# Substitutions in a nanobody against a bacterial GIY-YIG protein

A proline in one of the target's loops offers a rigid, nonpolar ring to the nanobody (VHH) examined here. The target is a bacterial GIY-YIG domain-containing protein, possibly represented by a single domain. All structures and binding outcomes below are predicted by computation; none has been measured.

Target sequence: MYYVYILLCANGDYYRGCTIDLKDRFRRHQAGHVPATAHNLPVSLVFYAAFPDKYKAFAFEKYLKSGSGGAFMHKRLV

Starting nanobody: QVQLVESGGGLVQAGGSLRLSCAASGFTVRNNNMAWYRQAPGKEREWVAAIYAGDGSTKYADSVKGRFTISRDNAKNTVYLQMNSLKPEDTAVYYCYVLRKGRYWGQGTQVTVSA

Here is the predicted structure of the unmutated complex.
Amino acid sequence: MYYVYILLCANGDYYRGCTIDLKDRFRRHQAGHVPATAHNLPVSLVFYAAFPDKYKAFAFEKYLKSGSGGAFMHKRLV
Amino acid sequence: QVQLVESGGGLVQAGGSLRLSCAASGFTVRNNNMAWYRQAPGKEREWVAAIYAGDGSTKYADSVKGRFTISRDNAKNTVYLQMNSLKPEDTAVYYCYVLRKGRYWGQGTQVTVSA
């Protein structure tokens, strides 16, 4: 399974990522071991989706990071 | 209405200890991620420690790891920061923090560590 996930960071921003091991990746964020979120702790896991197909997961992550995908995320997912 | 009130700051000599308290109202500390931040004069506010909702796991900035301990008392709805082996570099205003639907900060409590 490939997980696309959204974290709410302490500064109010959302972080979007993709991983095969969501529990481990989230633990690393919480510990401050991911540079992109380390200065905006604590973090909360507010959304995830699981994909058997890695290319569909990568496409969804890319979409969420786009302008239109970000707008969709703010209106529907978080 | 969410409210955070910090207390316990003061003047202490290097090597000393202080315990900060953050009394919370309008939400339960058990169910929310809580953090301490600090801001020294002329510097950006920086994260110090967090305690996570649910299991109460704790995380620390490298600069305070092993010296500071964040904890909570769910019955008193209060978060604490025990600060040991204080250094002059720890001098700052310390803020309690929660993110719910908005960002909420306490008014801050001054900690001053003299050489």

Numbering is sequential along each chain, without an antibody scheme. The proline, target P42, initially meets binder N33 and A35 of CDR1 and Y52 of CDR2. Binder framework residues Y37 and W47 engage neighboring target L41. CDR2 also reaches target Q30 and A31 in a helix, while CDR3 lies against target L8, A10 and N11. Every substitution is made in the binder and judged against the parent, meaning the best design so far.

## Round 1. Y97H

Y97H is expected to hurt binding. The parent's CDR3 tyrosine rests against target A10 and hydrogen-bonds to its backbone. Histidine keeps a polar ring but has a shorter reach. The variant cannot be placed reliably on the target, so its new contacts are unknown.

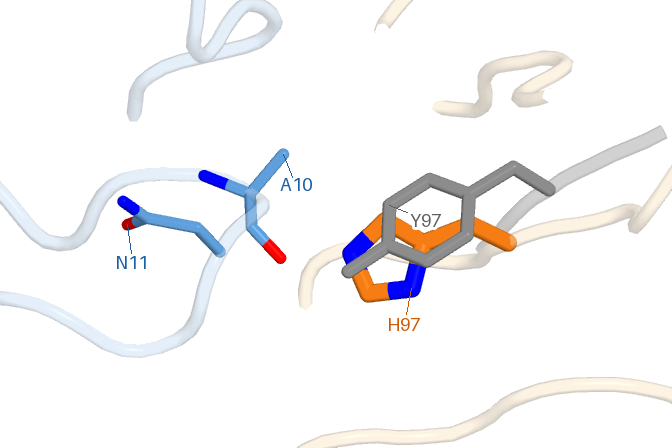
Y97H beside target A10 and N11, with the old side chain in gray, the new one in orange and target residues in blue. Each close-up shows one of several predicted models, with close polar atoms joined by dashes; a bond that most other predictions lack is treated as absent in the text.

## Round 2. Y97H + R103Q

The pair Y97H + R103Q is also expected to hurt. Binder R103, in CDR3, lies along target N11 and hydrogen-bonds to its backbone. Glutamine can donate such bonds but is shorter and uncharged. Both anchors on the target's A10–N11 loop are thus altered, and no dependable binding mode emerges.

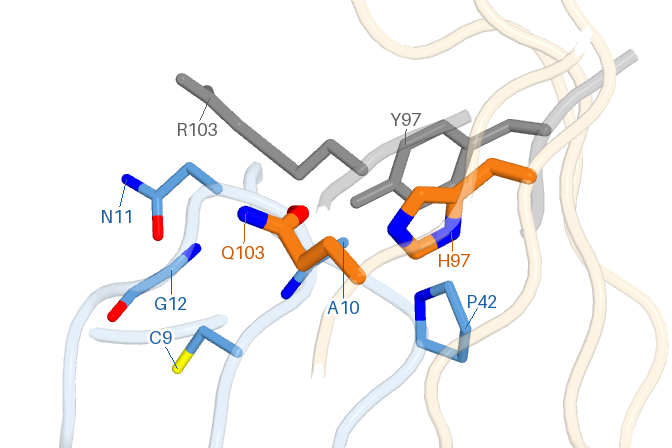
R103Q and Y97H with target C9, A10, N11, G12 and P42.

## Round 3. N33W + Y97M + L99F

Together, N33W + Y97M + L99F are expected to hurt. Binder N33 touches target P42 and hydrogen-bonds to S44 and the V43 backbone, while binder L99 covers target L8 and A10. Aromatic rings could crowd either spot, and methionine lacks the hydroxyl of Y97. With the complex uncertain, no single cause can be assigned.

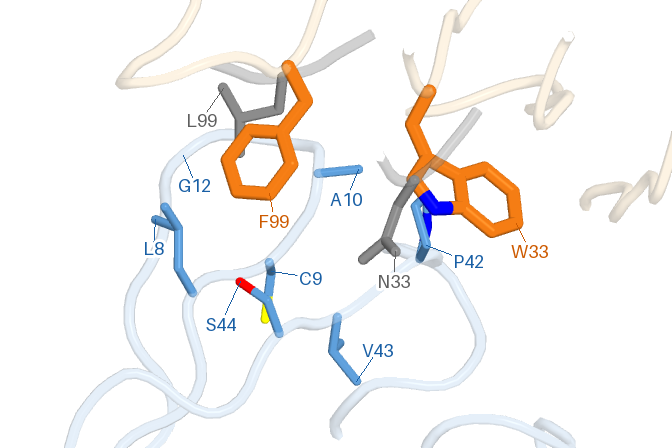
N33W and L99F among target L8, A10, P42, V43 and S44.

## Round 4. Y52S + K59V + R103N

Y52S + K59V + R103N is expected to hurt as well. In the parent, Y52 bridges target Q30 and P42 and bonds to the Q30 backbone, and K59 leans on target Q30 and A31. All three replacements are shorter, including the asparagine facing target N11. Lost reach may explain why the model finds no settled position.

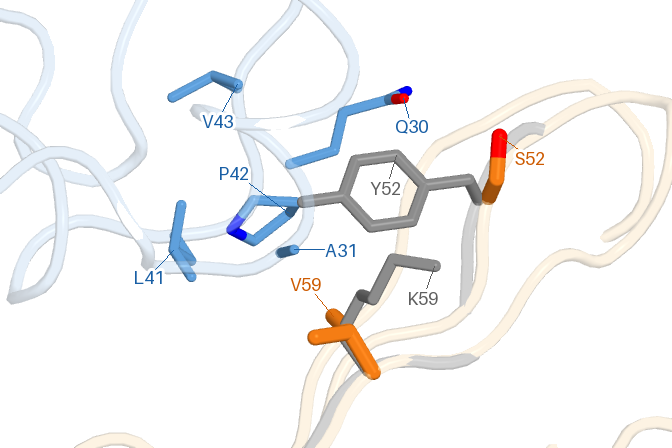
K59V and Y52S overlaid on the parent's pose, near target Q30, A31 and P42.

## Round 5. R30S + G54S + R100Y

The combination R30S + G54S + R100Y is expected to hurt. These residues, one from each CDR, have no persistent contact with the target, yet the variant's placement becomes unreliable. Contacts do not explain this, although removing two positive charges and a flexible glycine could affect the loops indirectly.

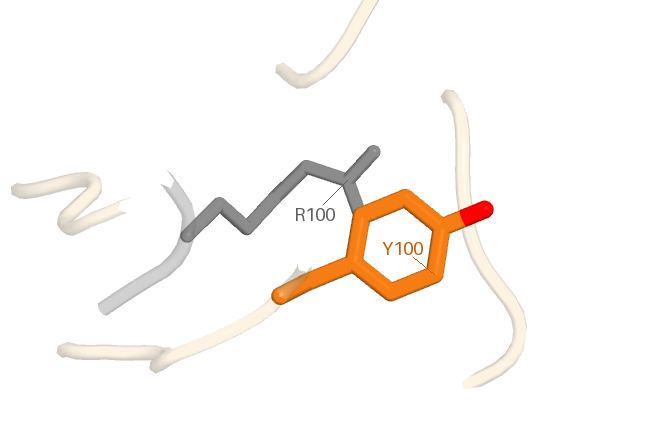
R100Y, with no target residue close enough to be drawn.

## Round 6. N33Y + Y97L + R103L

With N33Y + Y97L + R103L, the changes are again expected to hurt. The leucines cannot supply the side-chain hydrogen bonds that the target's A10–N11 backbone can accept, and tyrosine brings a large ring to the asparagine's place beside target P42. Either could matter, but the modelled complex is too uncertain to tell.

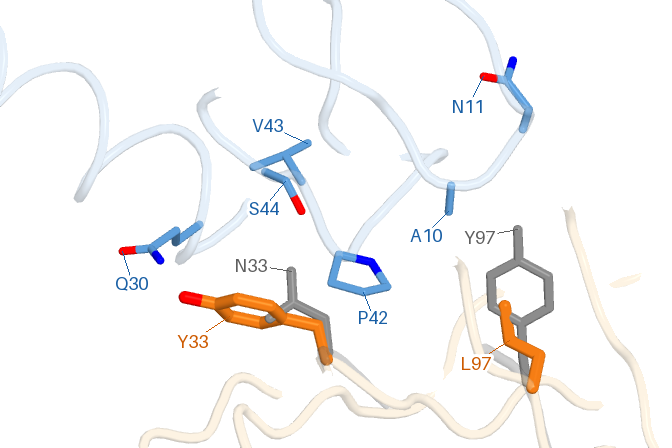
N33Y and Y97L overlaid on the parent's pose, with target A10, N11, P42 and S44.

## Round 7. R103Q

On its own, R103Q is expected to hurt. The variant has no trustworthy orientation on the target. In this parent, arginine's length or charge may help sustain the contact and backbone hydrogen bond at target N11.

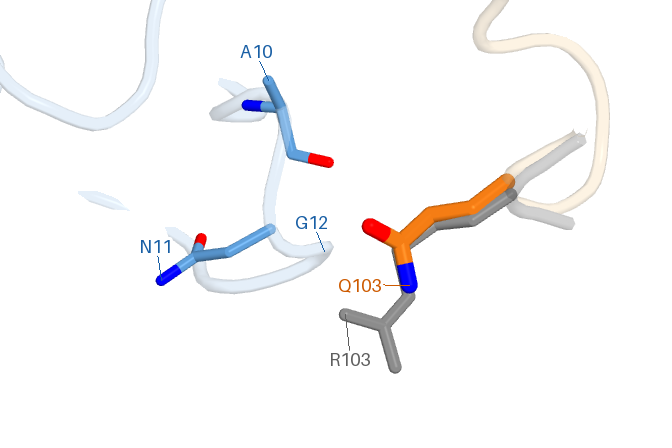
R103Q overlaid on the parent's pose, beside target A10, N11 and G12.

## Round 8. L99Y + R103K

Changing CDR3 by L99Y + R103K is expected to hurt. Lysine preserves the charge facing target N11 but offers fewer hydrogen-bonding geometries than arginine. Tyrosine replaces a compact aliphatic group over target L8 and A10 with a longer, polar-tipped ring. No clear complex results, and the starting design remains the parent.

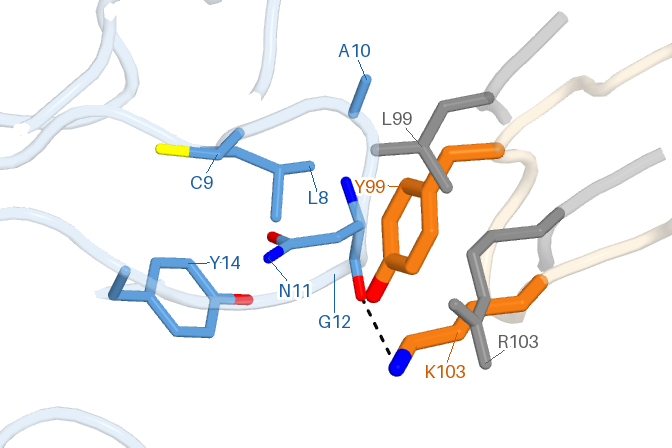
L99Y and R103K near target L8, A10, N11 and Y14.

## Round 9. Y52I + Y97D

Y52I + Y97D is likewise expected to hurt. It removes the tyrosines that bond to the backbones of target Q30 and A10. Isoleucine has no polar tip, and aspartate puts a negative charge near a methyl group and backbone carbonyls, probably a poor match. The variant's position is unresolved.

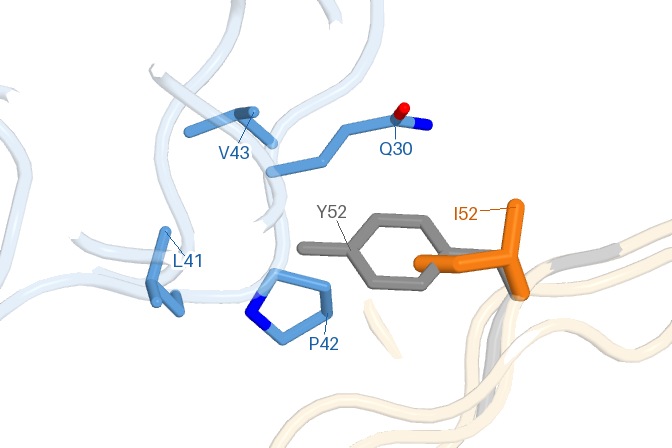
Y52I overlaid on the parent's pose, with target Q30, L41, P42 and V43.

## Round 10. K59T + Y97H + R103Q

K59T + Y97H + R103Q is expected to help greatly, and becomes the parent. Where K59 only leaned on the target helix, T59 touches Q30 and hydrogen-bonds to its backbone. H97 retains both of the tyrosine's interactions with target A10, and Q103 rests on A10 and N11 without the arginine's bond. Binder L99 gains contact with target G12, while the bonds from binder N33 to V43 and from Y52 to Q30 disappear.

Only K59T separates this design from that of round 2, so threonine makes the difference in this background. Its short, hydroxyl-bearing side chain may seat CDR2 more closely against the helix.

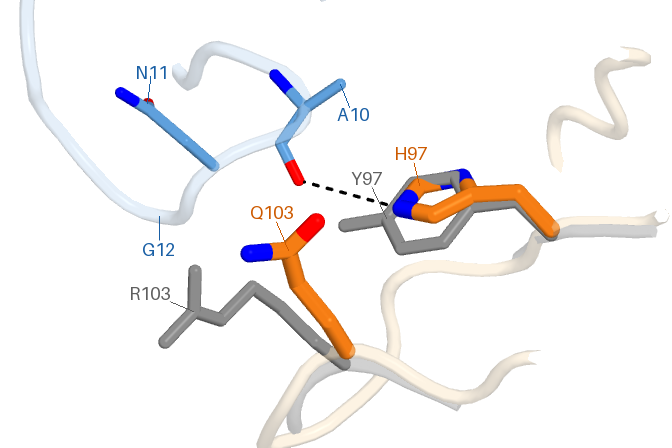
R103Q and Y97H beside target A10, N11 and G12.

## Round 11. N33H + Y52I + Q103L

Against the new parent, N33H + Y52I + Q103L is expected to hurt badly. Here Y52 spans target Q30 and P42 and bonds to the V43 backbone, N33 bonds to target S44, and Q103 adjoins target A10 and N11. The variant strips two positions of their polar groups and enlarges the third, and it no longer docks convincingly.

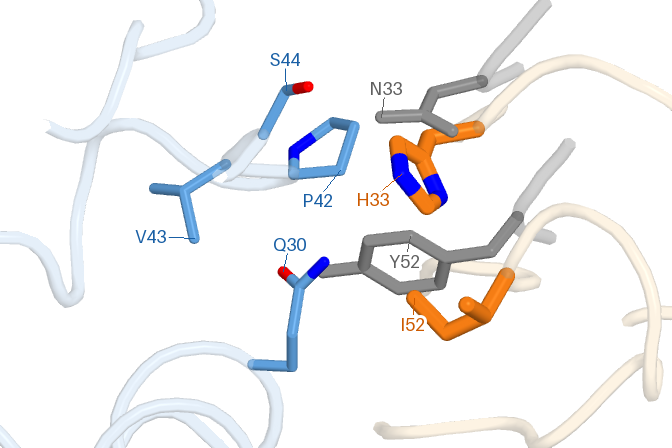
N33H and Y52I with target Q30, P42, V43 and S44.

## Round 12. N33K + L99M

N33K + L99M is expected to hurt considerably. Lysine brings length and charge to the asparagine's place by target P42 and S44. Methionine exchanges the branched shape that fits target L8, A10 and G12 for a flexible chain. The prediction yields no secure arrangement, and the two effects cannot be separated.

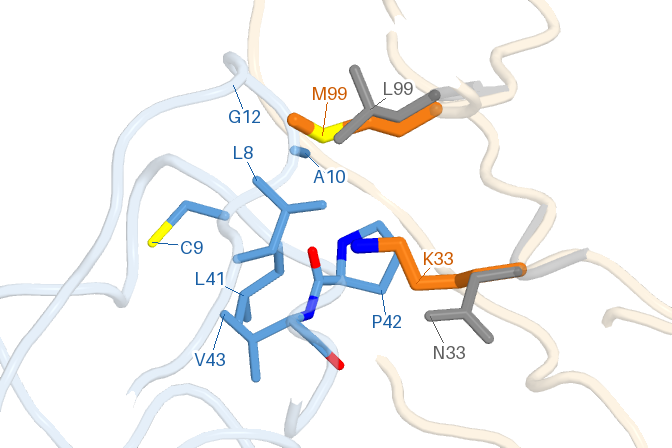
L99M and N33K overlaid on the parent's pose, near target L8, A10, G12 and P42.

## Round 13. L99H

The single substitution L99H is expected to hurt severely. Leucine touches target L8, A10 and G12, whereas histidine keeps only L8. Across the interface, binder T59 leaves target Q30 to bond with the A31 backbone, and binder Y52 regains its bond to Q30. A flat, polar ring apparently covers this largely nonpolar patch less well than leucine does.

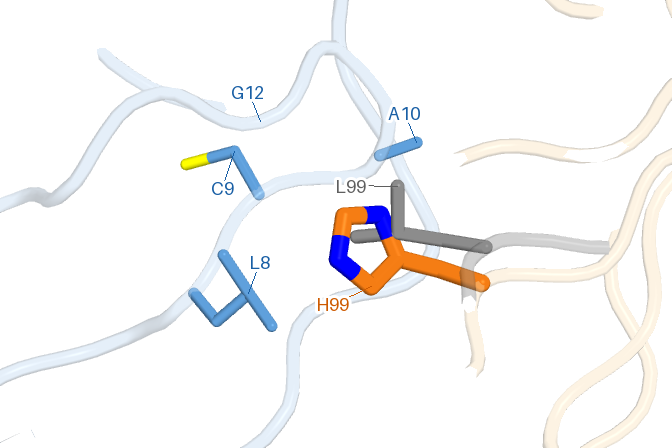
L99H beside target L8, C9, A10 and G12.

## Round 14. N33S + H97I

N33S + H97I is expected to help, and both are carried forward. Serine keeps the contact with target P42 but gives up the bond to S44. Isoleucine loses the bond to target A10 and only grazes A10 and P42.

The binder also shifts. Its Y37 now meets target A10 as L99 leaves that residue, Y52 bonds to the Q30 backbone, and T59 trades Q30 for a bond to the A31 backbone. Since L99H produces the same CDR2 exchange, that alone cannot account for the gain. A smaller residue beside the proline may permit a better overall fit.

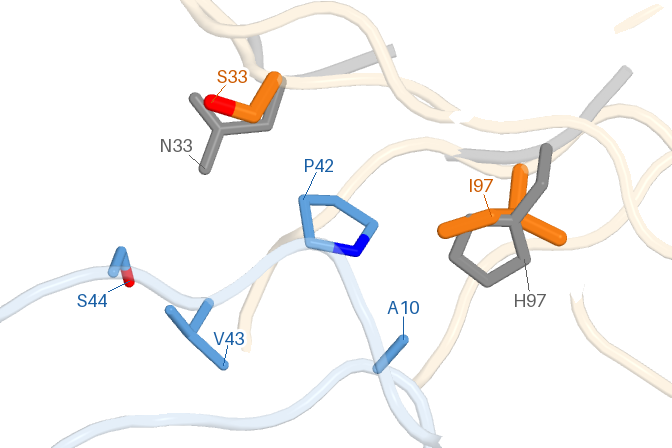
N33S and H97I with target A10, P42, V43 and S44.

## Round 15. S33F + K101F

The two phenylalanines of S33F + K101F are expected to hurt markedly. One replaces the small serine against target P42, and the other removes the CDR3 lysine's hydrogen bond to the backbone of target V78. Crowding, the missing bond or both could leave this variant without a credible placement.

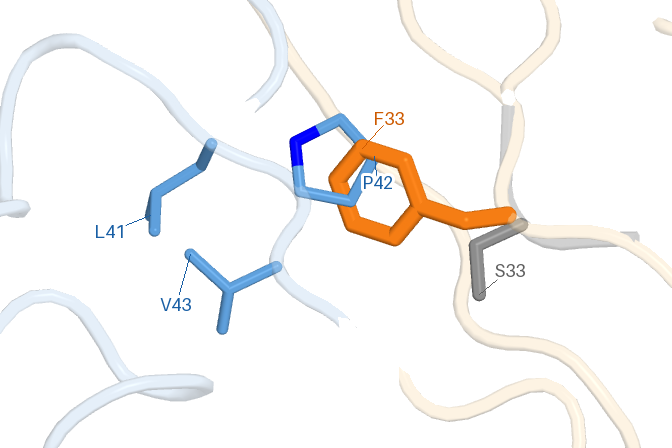
S33F overlaid on the parent's pose, beside target L41, P42 and V43.

## Round 16. M34L

M34L is expected to make no appreciable difference and is not retained. Both side chains at this CDR1 position only brush target P42. The position usually faces the nanobody core, where one hydrophobic residue can plausibly stand in for another.

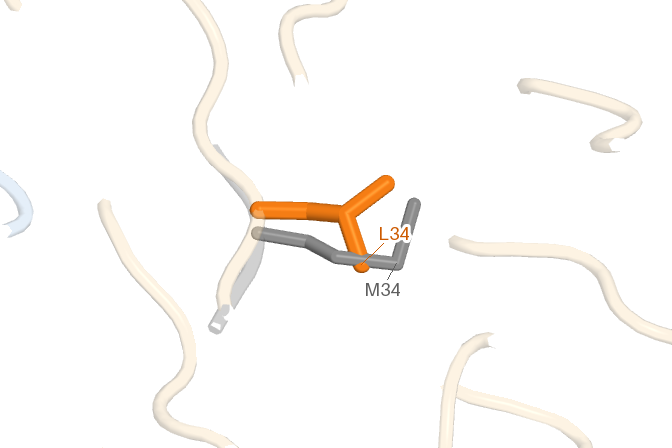
M34L, with no target residue near enough to appear.

## Round 17. I97H

Restoring histidine with I97H is expected to help, and the substitution is kept. H97 sits against target A10, which isoleucine scarcely reached, although its earlier hydrogen bond does not return. Binder Q103 moves its backbone bond from target N11 to A10. The ring probably fills this space better than the branched side chain. Because the result differs from the round 10 design only by N33S, serine appears responsible for the net gain since then.

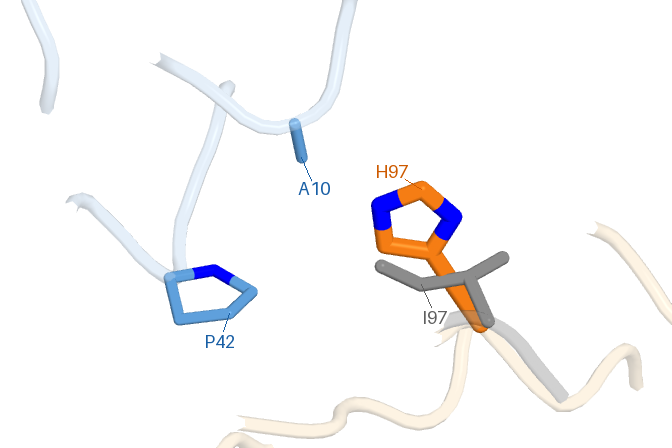
I97H beside target A10 and P42.

## What the target asks of a binder

The round 17 design is the best overall. It carries N33S + K59T + Y97H + R103Q, has a confidently modelled interface, and is predicted to bind far better than the start.

Final nanobody: QVQLVESGGGLVQAGGSLRLSCAASGFTVRNNSMAWYRQAPGKEREWVAAIYAGDGSTTYADSVKGRFTISRDNAKNTVYLQMNSLKPEDTAVYYCHVLRKGQYWGQGTQVTVSA

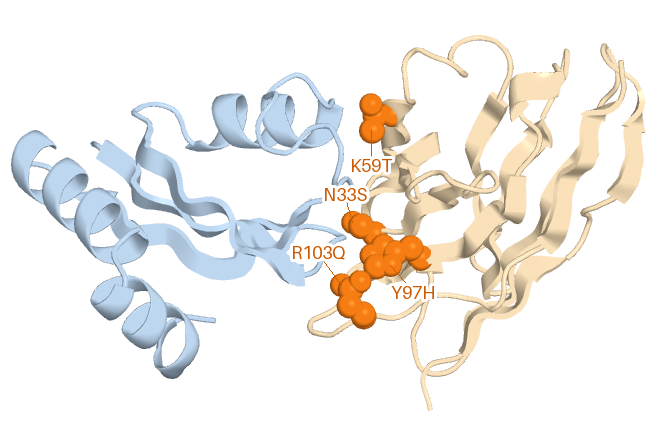
The final complex, with the target in pale blue, the binder in pale orange and side chains that differ from the start as orange spheres.

The predictions favor enclosing target P42 with small binder residues, S33, A35 and A50, alongside the ring of Y52. Binder L99 supplies a branched, nonpolar side chain that now touches target L8, C9, P42, V43 and S44. In the framework, W47 covers target L41 and Y37 touches target A10.

The final hydrogen bonds all go to target backbone: binder Y37 to L41, Y52 to Q30, T59 to A31 and Q103 to A10. These positions appear to need polar groups of suitable reach, notably the short threonine at 59. Histidine at 97 is favored over isoleucine against target A10, but H97 and Q103 depend on context, being expected to hurt in the starting design when K59 is left in place.

The predictions argue against histidine at binder position 99. They also disfavor every variant that enlarges position 33, replaces Y52 or puts another residue at 99, though that evidence comes from combined substitutions and is less specific.